The target was the Integrin Cytoplasmic domain-Associated Protein homolog from Caenorhabditis.

Target sequence: MTDPKISALYVAVQEINSLIQNGTSCSRSLEEKIVEHLENSQLLGKLPKNNGDSHEEVYMEVTKHGLRISSRRTRLVKLRIPLIELILLTTYADGFGRTNIVFVEKSTTTRYQLHLLQATDDASSNILCNLVKNAFIEAEEASALIEVIEPPSPSIA

Starting minibinder: SLTPAEQDMLEAFLRWSIRLLTRAGRRAGASEGEIEEVIRRLGELPVREAVVRAHQVIDEYRERAAQ

This is the structural model for those sequences.
């Protein structure tokens, strides 16, 4: 196994258009706004609750190319998110001693997908964050190299 | 509440995002002064908000460059 696979339960996905700043009466932080939105959606029955009977078990993999989520049972890839479109990843407690993982995929300039998962143990969320951090560092380093060798600003040599 | 791992991850993403923003701004014809002011304003935000705002600015620059 060359890359670690992180086990999680895939709870829900929700499209949003307006989470990102209208500049009016927002909650104190973006994290709090996202969590409030998801919890309200679950309360209103728009999203499944965390302790539903049969959430799909998935593997999450992080590489320099992005995030890949696949079904544990079928092995089929459910979702690929290029690293640049993975604009937020955060965790929060579900109130029953479990850790929710939320990531935000930017699908267009105006549409975002909130993906809600539940970690199978607390160590998985830290491992995920470290894998994503390393992928971002590699992407930043690659961008720096492209700046050196990019363009057709031909510095003659 | 950010864990240390989340903080480190977001700081890494912000550094990458600022490189992308700077490139997009230059391609859109923004002056270095304009780009520097944008980066300064990002530094006034909590790191999560800074990342989100950076990518909004990247989109704005790309739209500007496409016109």
């Amino acid at each position: 196994m060359t890359d670690p696979k992180i086990s999680a339960l895939y709870v829900a996905v929700q499209e949003i258009n307006s989470l990102i700043q209208n500049g009016t009466s927002c909650s104190r932080s973006l994290e709090e706004k996202i969590v409030e939105h998801l919890e309200n959606s679950q309360l209103l029955g728009k999203l499944p609750k965390n302790n539903g009977d049969s959430h799909e078990e998935v593997y999450m993999e992080v590489t320099k190319h992005g995030l890949r989520i696949s079904s544990r049972r079928t092995r089929l890839v459910k979702l690929r998110i290029p690293l640049i479109e993975l604009i937020l990843l955060t965790t929060y407690a579900d109130g029953f001693g479990r850790t929710n993982i939320v990531f935000v995929e930017k699908s267009t300039t105006t549409r975002y997908q909130l993906h809600l998962l539940q970690a199978t143990d607390d160590a998985s969320s830290n491992i995920l964050c470290n894998l994503v951090k390393n992928a971002f560092i590699e992407a930043e380093e690659a961008s720096a190299l492209i700046e050196v060798i990019e363009p057709p600003s031909p510095s003659i040599a | 509440s950010l864990t240390p791992a989340e903080q480190d991850m977001l700081e890494a993403f912000l550094r990458w995002s600022i490189r992308l923003l700077t490139r997009a701004g230059r391609r859109a014809g923004a002056s270095e002064g304009e780009i520097e002011e944008v980066i300064r304003r990002l530094g006034e935000l909590p790191v999560r908000e800074a990342v989100v705002r950076a990518h909004q600015v990247i989109d704005e620059y790309r739209e500007r460059a496409a016109q």

Nothing here was measured in the lab: both the structures and the effects on binding are computational predictions.

Binder mutation D59S ranked lower than the starting design, which remained the reference. On helix 3, D59 had formed a salt bridge with target K106 and rested against T109. Serine, shorter and uncharged, hardly reached either, so the lost charge pairing was the likely cost.

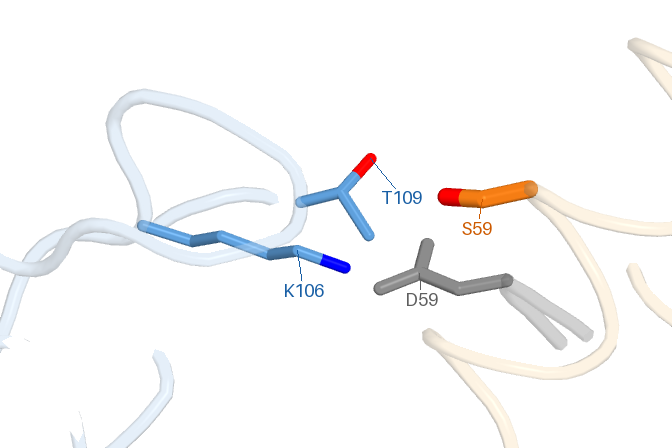
D59S beside target K106 and T109, with the old side chain in gray, the new one in orange and target residues in blue. Here and below, any dashes link polar atoms that lie close in one sampled model; the description keeps to bonds found in a majority of the models.

A5Y+R23Q, both on helix 1, came out far behind in the prediction. Binder A5 had only grazed target N126, C129 and N130, while R23 had made salt bridges with target E147 and E150. Glutamine cannot supply that positive charge, which may have mattered, but the mutant could not be placed reliably on the target and neither mutation could be blamed alone.

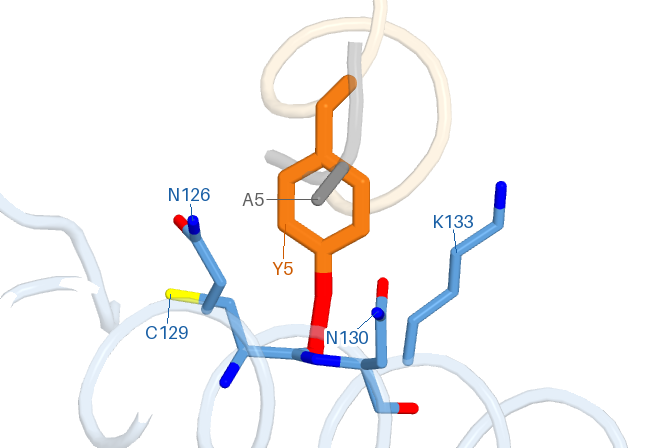
A5Y with target N126, C129, N130 and K133.

D8Y+R23Y ranked far lower than the reference, again without a trustworthy binding arrangement. Binder D8 had made only marginal contact with target K133. Since this mutant and the previous one both removed R23, the simplest inference was that the starting design relied on an arginine facing target E147 and E150.

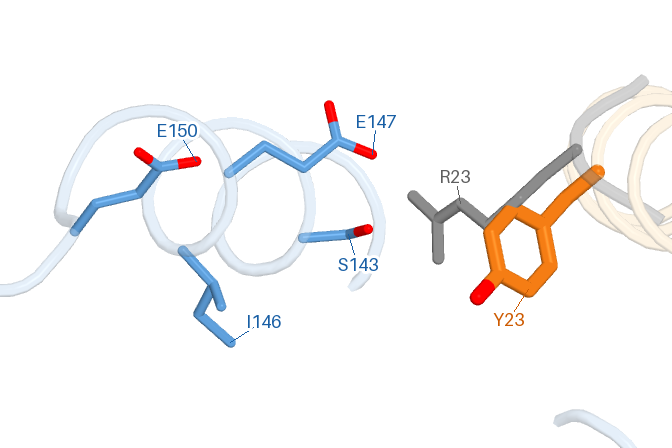
R23Y with target S143, I146, E147 and E150.

F13N+L20Q came out ahead and became the reference. Binder F13 had lain against target L86, I87 and F136; asparagine kept the F136 contact and hydrogen bonded to the I87 backbone. Binder Q20 stayed against target I84, as leucine had, and added a hydrogen bond to target S143, while binder W16 lost its own bond to that serine. Amides plausibly suited the polar groups exposed within this otherwise hydrophobic patch, though the share of each mutation was unknown.

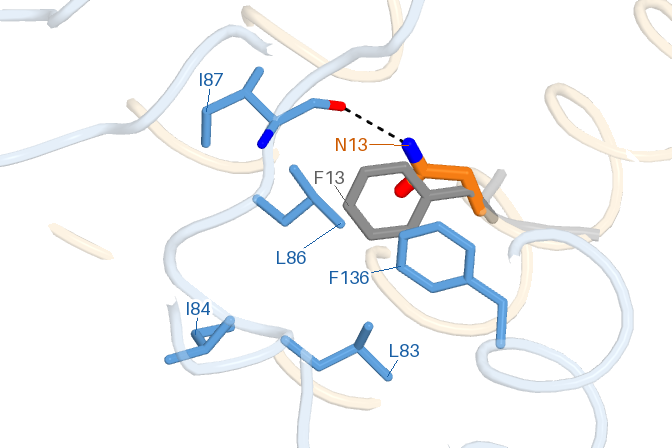
F13N among target L83, I84, L86, I87 and F136.

N13Q ranked higher and was carried forward along with Q20. The glutamine still touched target F136, and its hydrogen bonding now extended to the backbone of L86 as well as I87. The extra methylene probably let the side chain fit the site better, whether through its reach or its bulk.

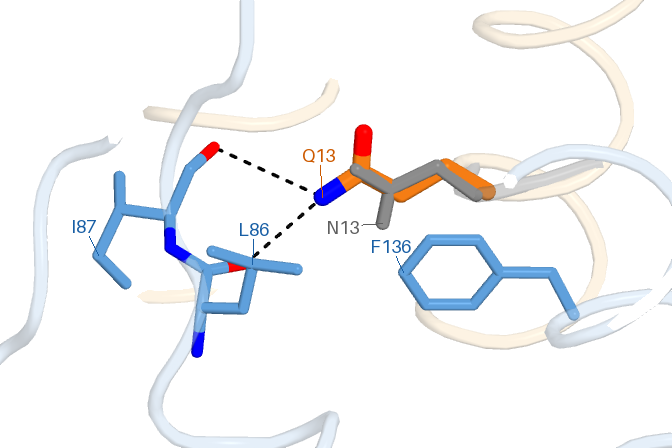
N13Q with target L86, I87 and F136.

With E6P, the design fell behind the reference. Both glutamate and proline touched target C129, so the local contacts did not explain the drop. Proline lacks a backbone NH and may have disturbed the start of helix 1. The binder's N-terminal contacts did shift, and binder A5 lost touch with target N126.

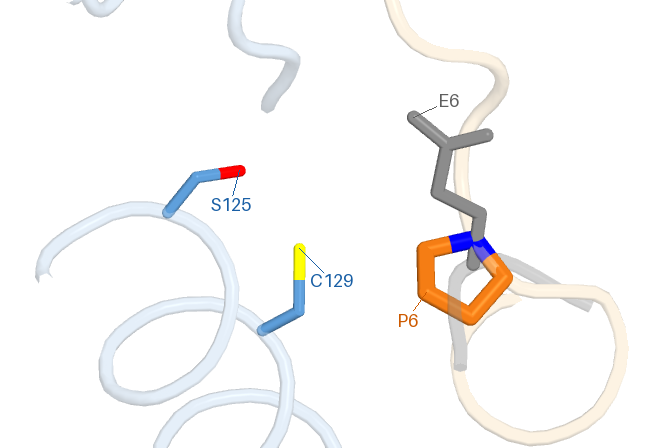
E6P near target S125 and C129.

S17L+R48M ranked higher, and both mutations joined the reference. Binder S17 had no consistent target contact, and leucine only brushed target I84. On helix 3, R48 had a salt bridge with target E31 and a hydrogen bond to the L89 backbone. Methionine gave those up, kept contact with L30, E31 and L88, and added T90, while the backbone of binder S1 and L2 now bonded to E31. A flexible nonpolar side chain may have suited this leucine-rich surface, and L17 may have steadied helix 1, but the effects were not separated.

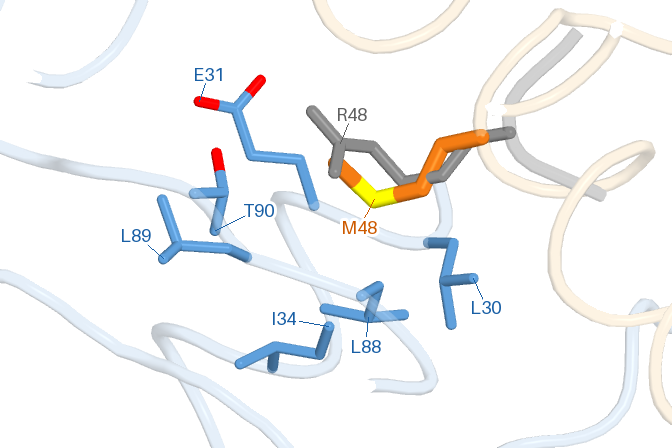
R48M with target L30, E31, I34, L88, L89 and T90.

S1T+A5Y ranked about level with the reference and was not kept. Binder T1 lost the backbone hydrogen bond that serine had made to target E31. Tyrosine spread across target N126, C129 and N130, where alanine had met just C129, without a net benefit. That Y5 was tolerated here pointed further to R23 as the cause of the A5Y+R23Q result, although the background had changed.

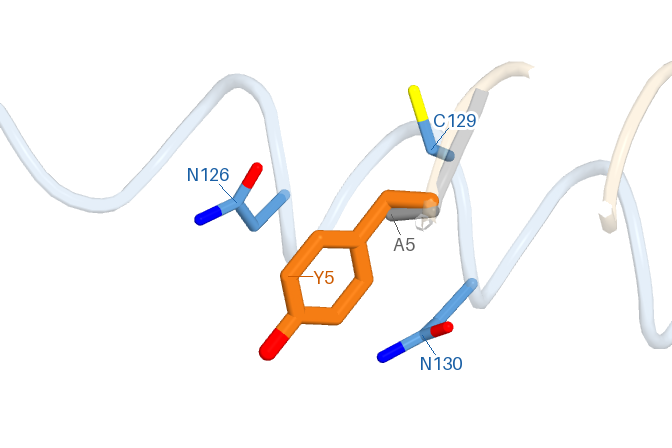
A5Y beside target N126, C129 and N130.

A5F+E49F left the ranking essentially unchanged, so the reference stood. Binder F5 covered the same target residues as tyrosine had. Binder E49 had hydrogen bonded to the backbone of target L30; phenylalanine lost that bond, stayed against L30 and reached target I20. The binder's N-terminal backbone bonds to target E31 also disappeared, so gains and losses may have cancelled.

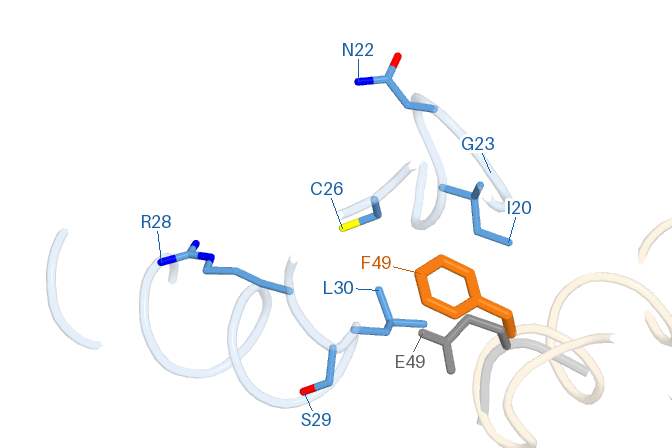
E49F with nearby target residues including I20, S29 and L30.

D8W+H55V came out behind in the prediction. At binder position 8, tryptophan made as little contact with target K133 as aspartate had. Binder H55 had sat against target I84 and I87 and hydrogen bonded to the I87 backbone, whereas valine touched I87 and K106 and had no polar group for that bond. This made H55V the likelier culprit.

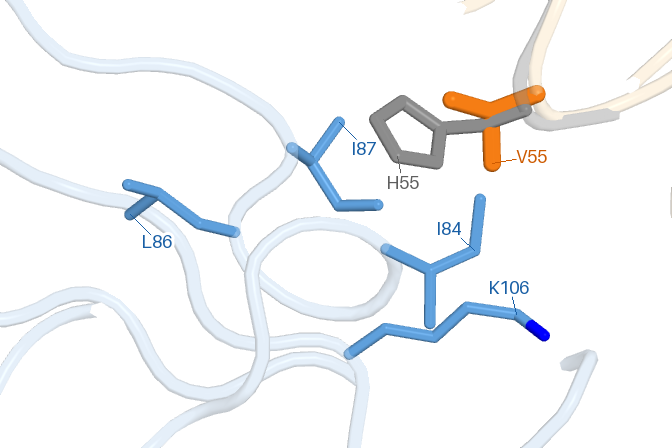
H55V with target I84, L86, I87 and K106.

H55L on its own ranked far lower than the reference. Leucine kept contact with target I87 but, like valine, lost I84 and the backbone hydrogen bond. The binder's N-terminus also lost its bonds to target E31. Histidine apparently fitted because its flat ring could lie on the isoleucines while satisfying a backbone polar group. Why this drop exceeded that of the valine-containing mutant was unclear.

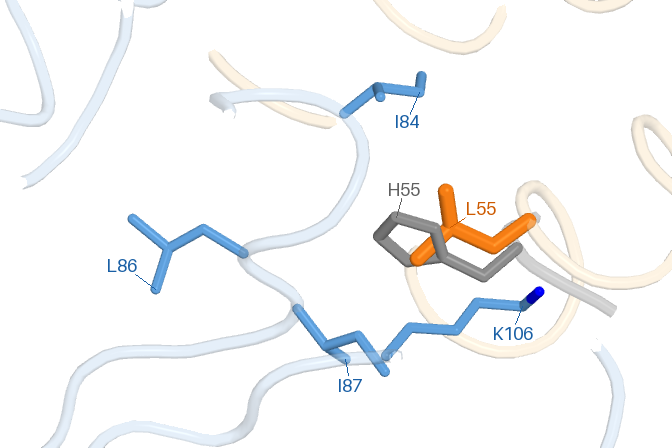
H55L with target I84, L86, I87 and K106.

D8E made no appreciable difference to the ranking and was left out. The longer glutamate formed a salt bridge with target K133, which aspartate had scarcely reached. Ion pairs at the rim of an interface often bring little, because water competes for both charges, and that may have applied here.

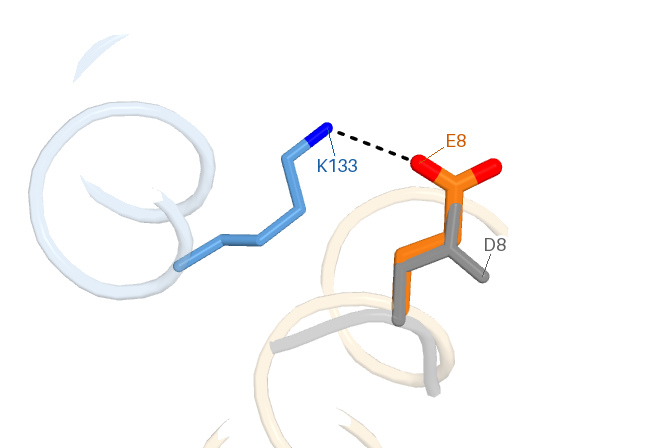
D8E beside target K133.

R15K+V51T came out roughly even with the reference and was not adopted. Binder R15 had a salt bridge with target E140, while lysine merely touched that residue. Binder position 51 stayed at the fringe of target I87 with either side chain. The R15 salt bridge therefore looked dispensable, unless V51T was compensating.

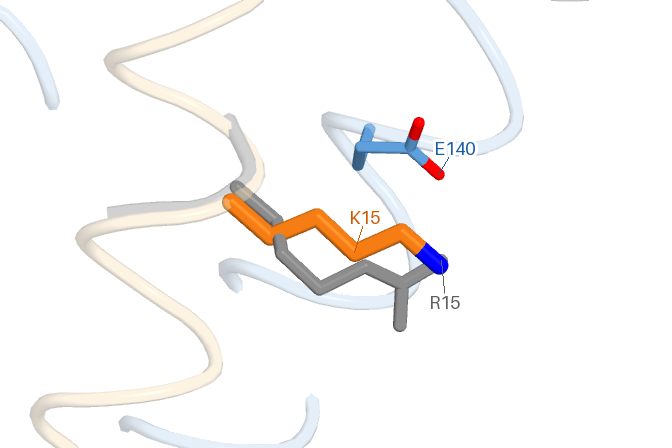
R15K beside target E140.

V51T alone also ranked about the same. Threonine is close to valine in size and shape, and neither did more than skim target I87. With no sign of compensation from this mutation, R15K was probably neutral too.

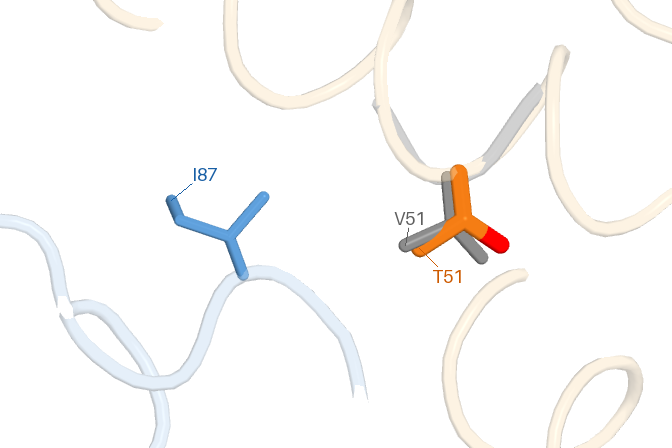
V51T beside target I87.

Q13M ranked on a par with the reference, which retained Q13. Methionine kept the contact with target F136 but made none of glutamine's hydrogen bonds to the L86 and I87 backbone, so those bonds were not essential in the prediction. The two side chains are similarly long and flexible. Fit may have been what set glutamine above asparagine, or methionine's hydrophobic burial may have made up for the missing bonds.

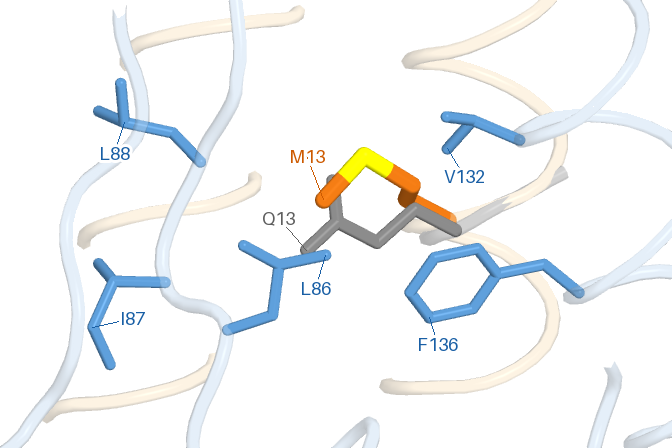
Q13M among target L86, I87, L88, V132 and F136.

L2K+V51F came out neither ahead nor behind, leaving the reference in place. Binder L2 had touched target E31 and bonded to it through its backbone; lysine formed a salt bridge with it instead. Binder F51 reached target L88, where valine had only skimmed I87. Meanwhile binder S1 lost its bond to E31 and binder E6 its bond to the target T91 backbone, possibly offsetting the new contacts.

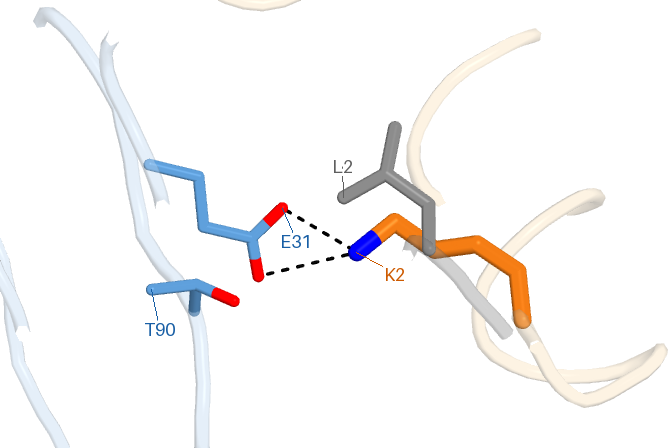
L2K with target E31 and T90.

S1K did not noticeably move the ranking and was not retained. Serine and lysine both hydrogen bonded to target E31 through the binder's backbone, which probably explained why the side chain mattered so little.

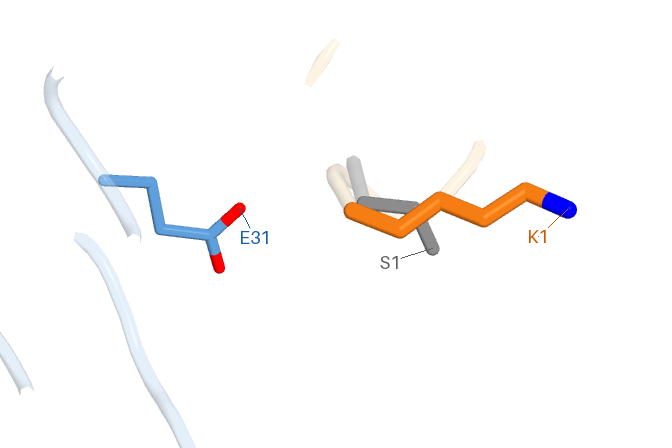
S1K beside target E31.

The best design overall was F13Q+S17L+L20Q+R48M, which ranked far higher than the start and had a confidently predicted interface.

Its sequence: SLTPAEQDMLEAQLRWLIRQLTRAGRRAGASEGEIEEVIRRLGELPVMEAVVRAHQVIDEYRERAAQ

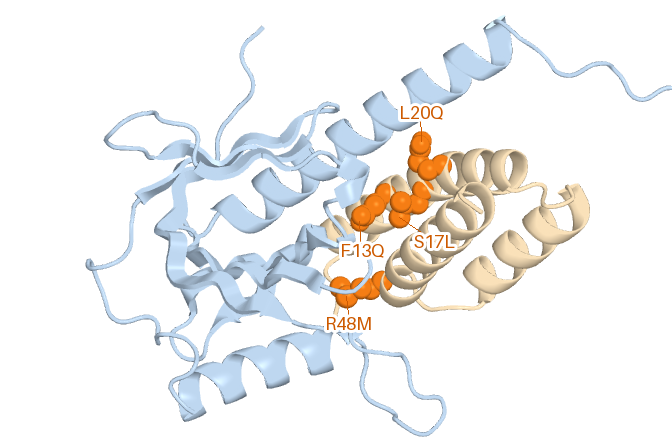
The whole final complex, with the target in pale blue, the binder in pale orange and side chains that differ from the start as orange spheres.

Against this target, the predictions favor a hydrophobic core with polar groups placed to meet the target's exposed backbone and hydroxyls. On binder helix 1, M9 covered target L89, C129 and V132, and W16 lay among target L83, I84 and F136, although neither was varied. Binder position 13 did best with a long, flexible side chain, glutamine or methionine, against target F136. Binder Q20, reaching target I84 and S143, was favored as part of a pair of mutations.

On helix 3, the clearest preference was for histidine at 55, against target I84 and I87 and bonded to the I87 backbone. The predictions also favor an acidic residue at binder position 59 facing target K106, and methionine at 48 over target L30 and L88, tested only together with binder L17.

Positive charge appeared to suit the target's acidic stretch. Binder R19 paired with target E140 and E147, and both mutants lacking R23 fell far behind the start, though its salt bridges were not seen in the final complex. The predictions argue against aliphatic replacements for binder H55, serine at 59, proline at 6 and, less directly, removing R23. They offer little reason to add aromatic bulk at binder positions 5, 49 or 51, or extra salt bridges at 2 or 8.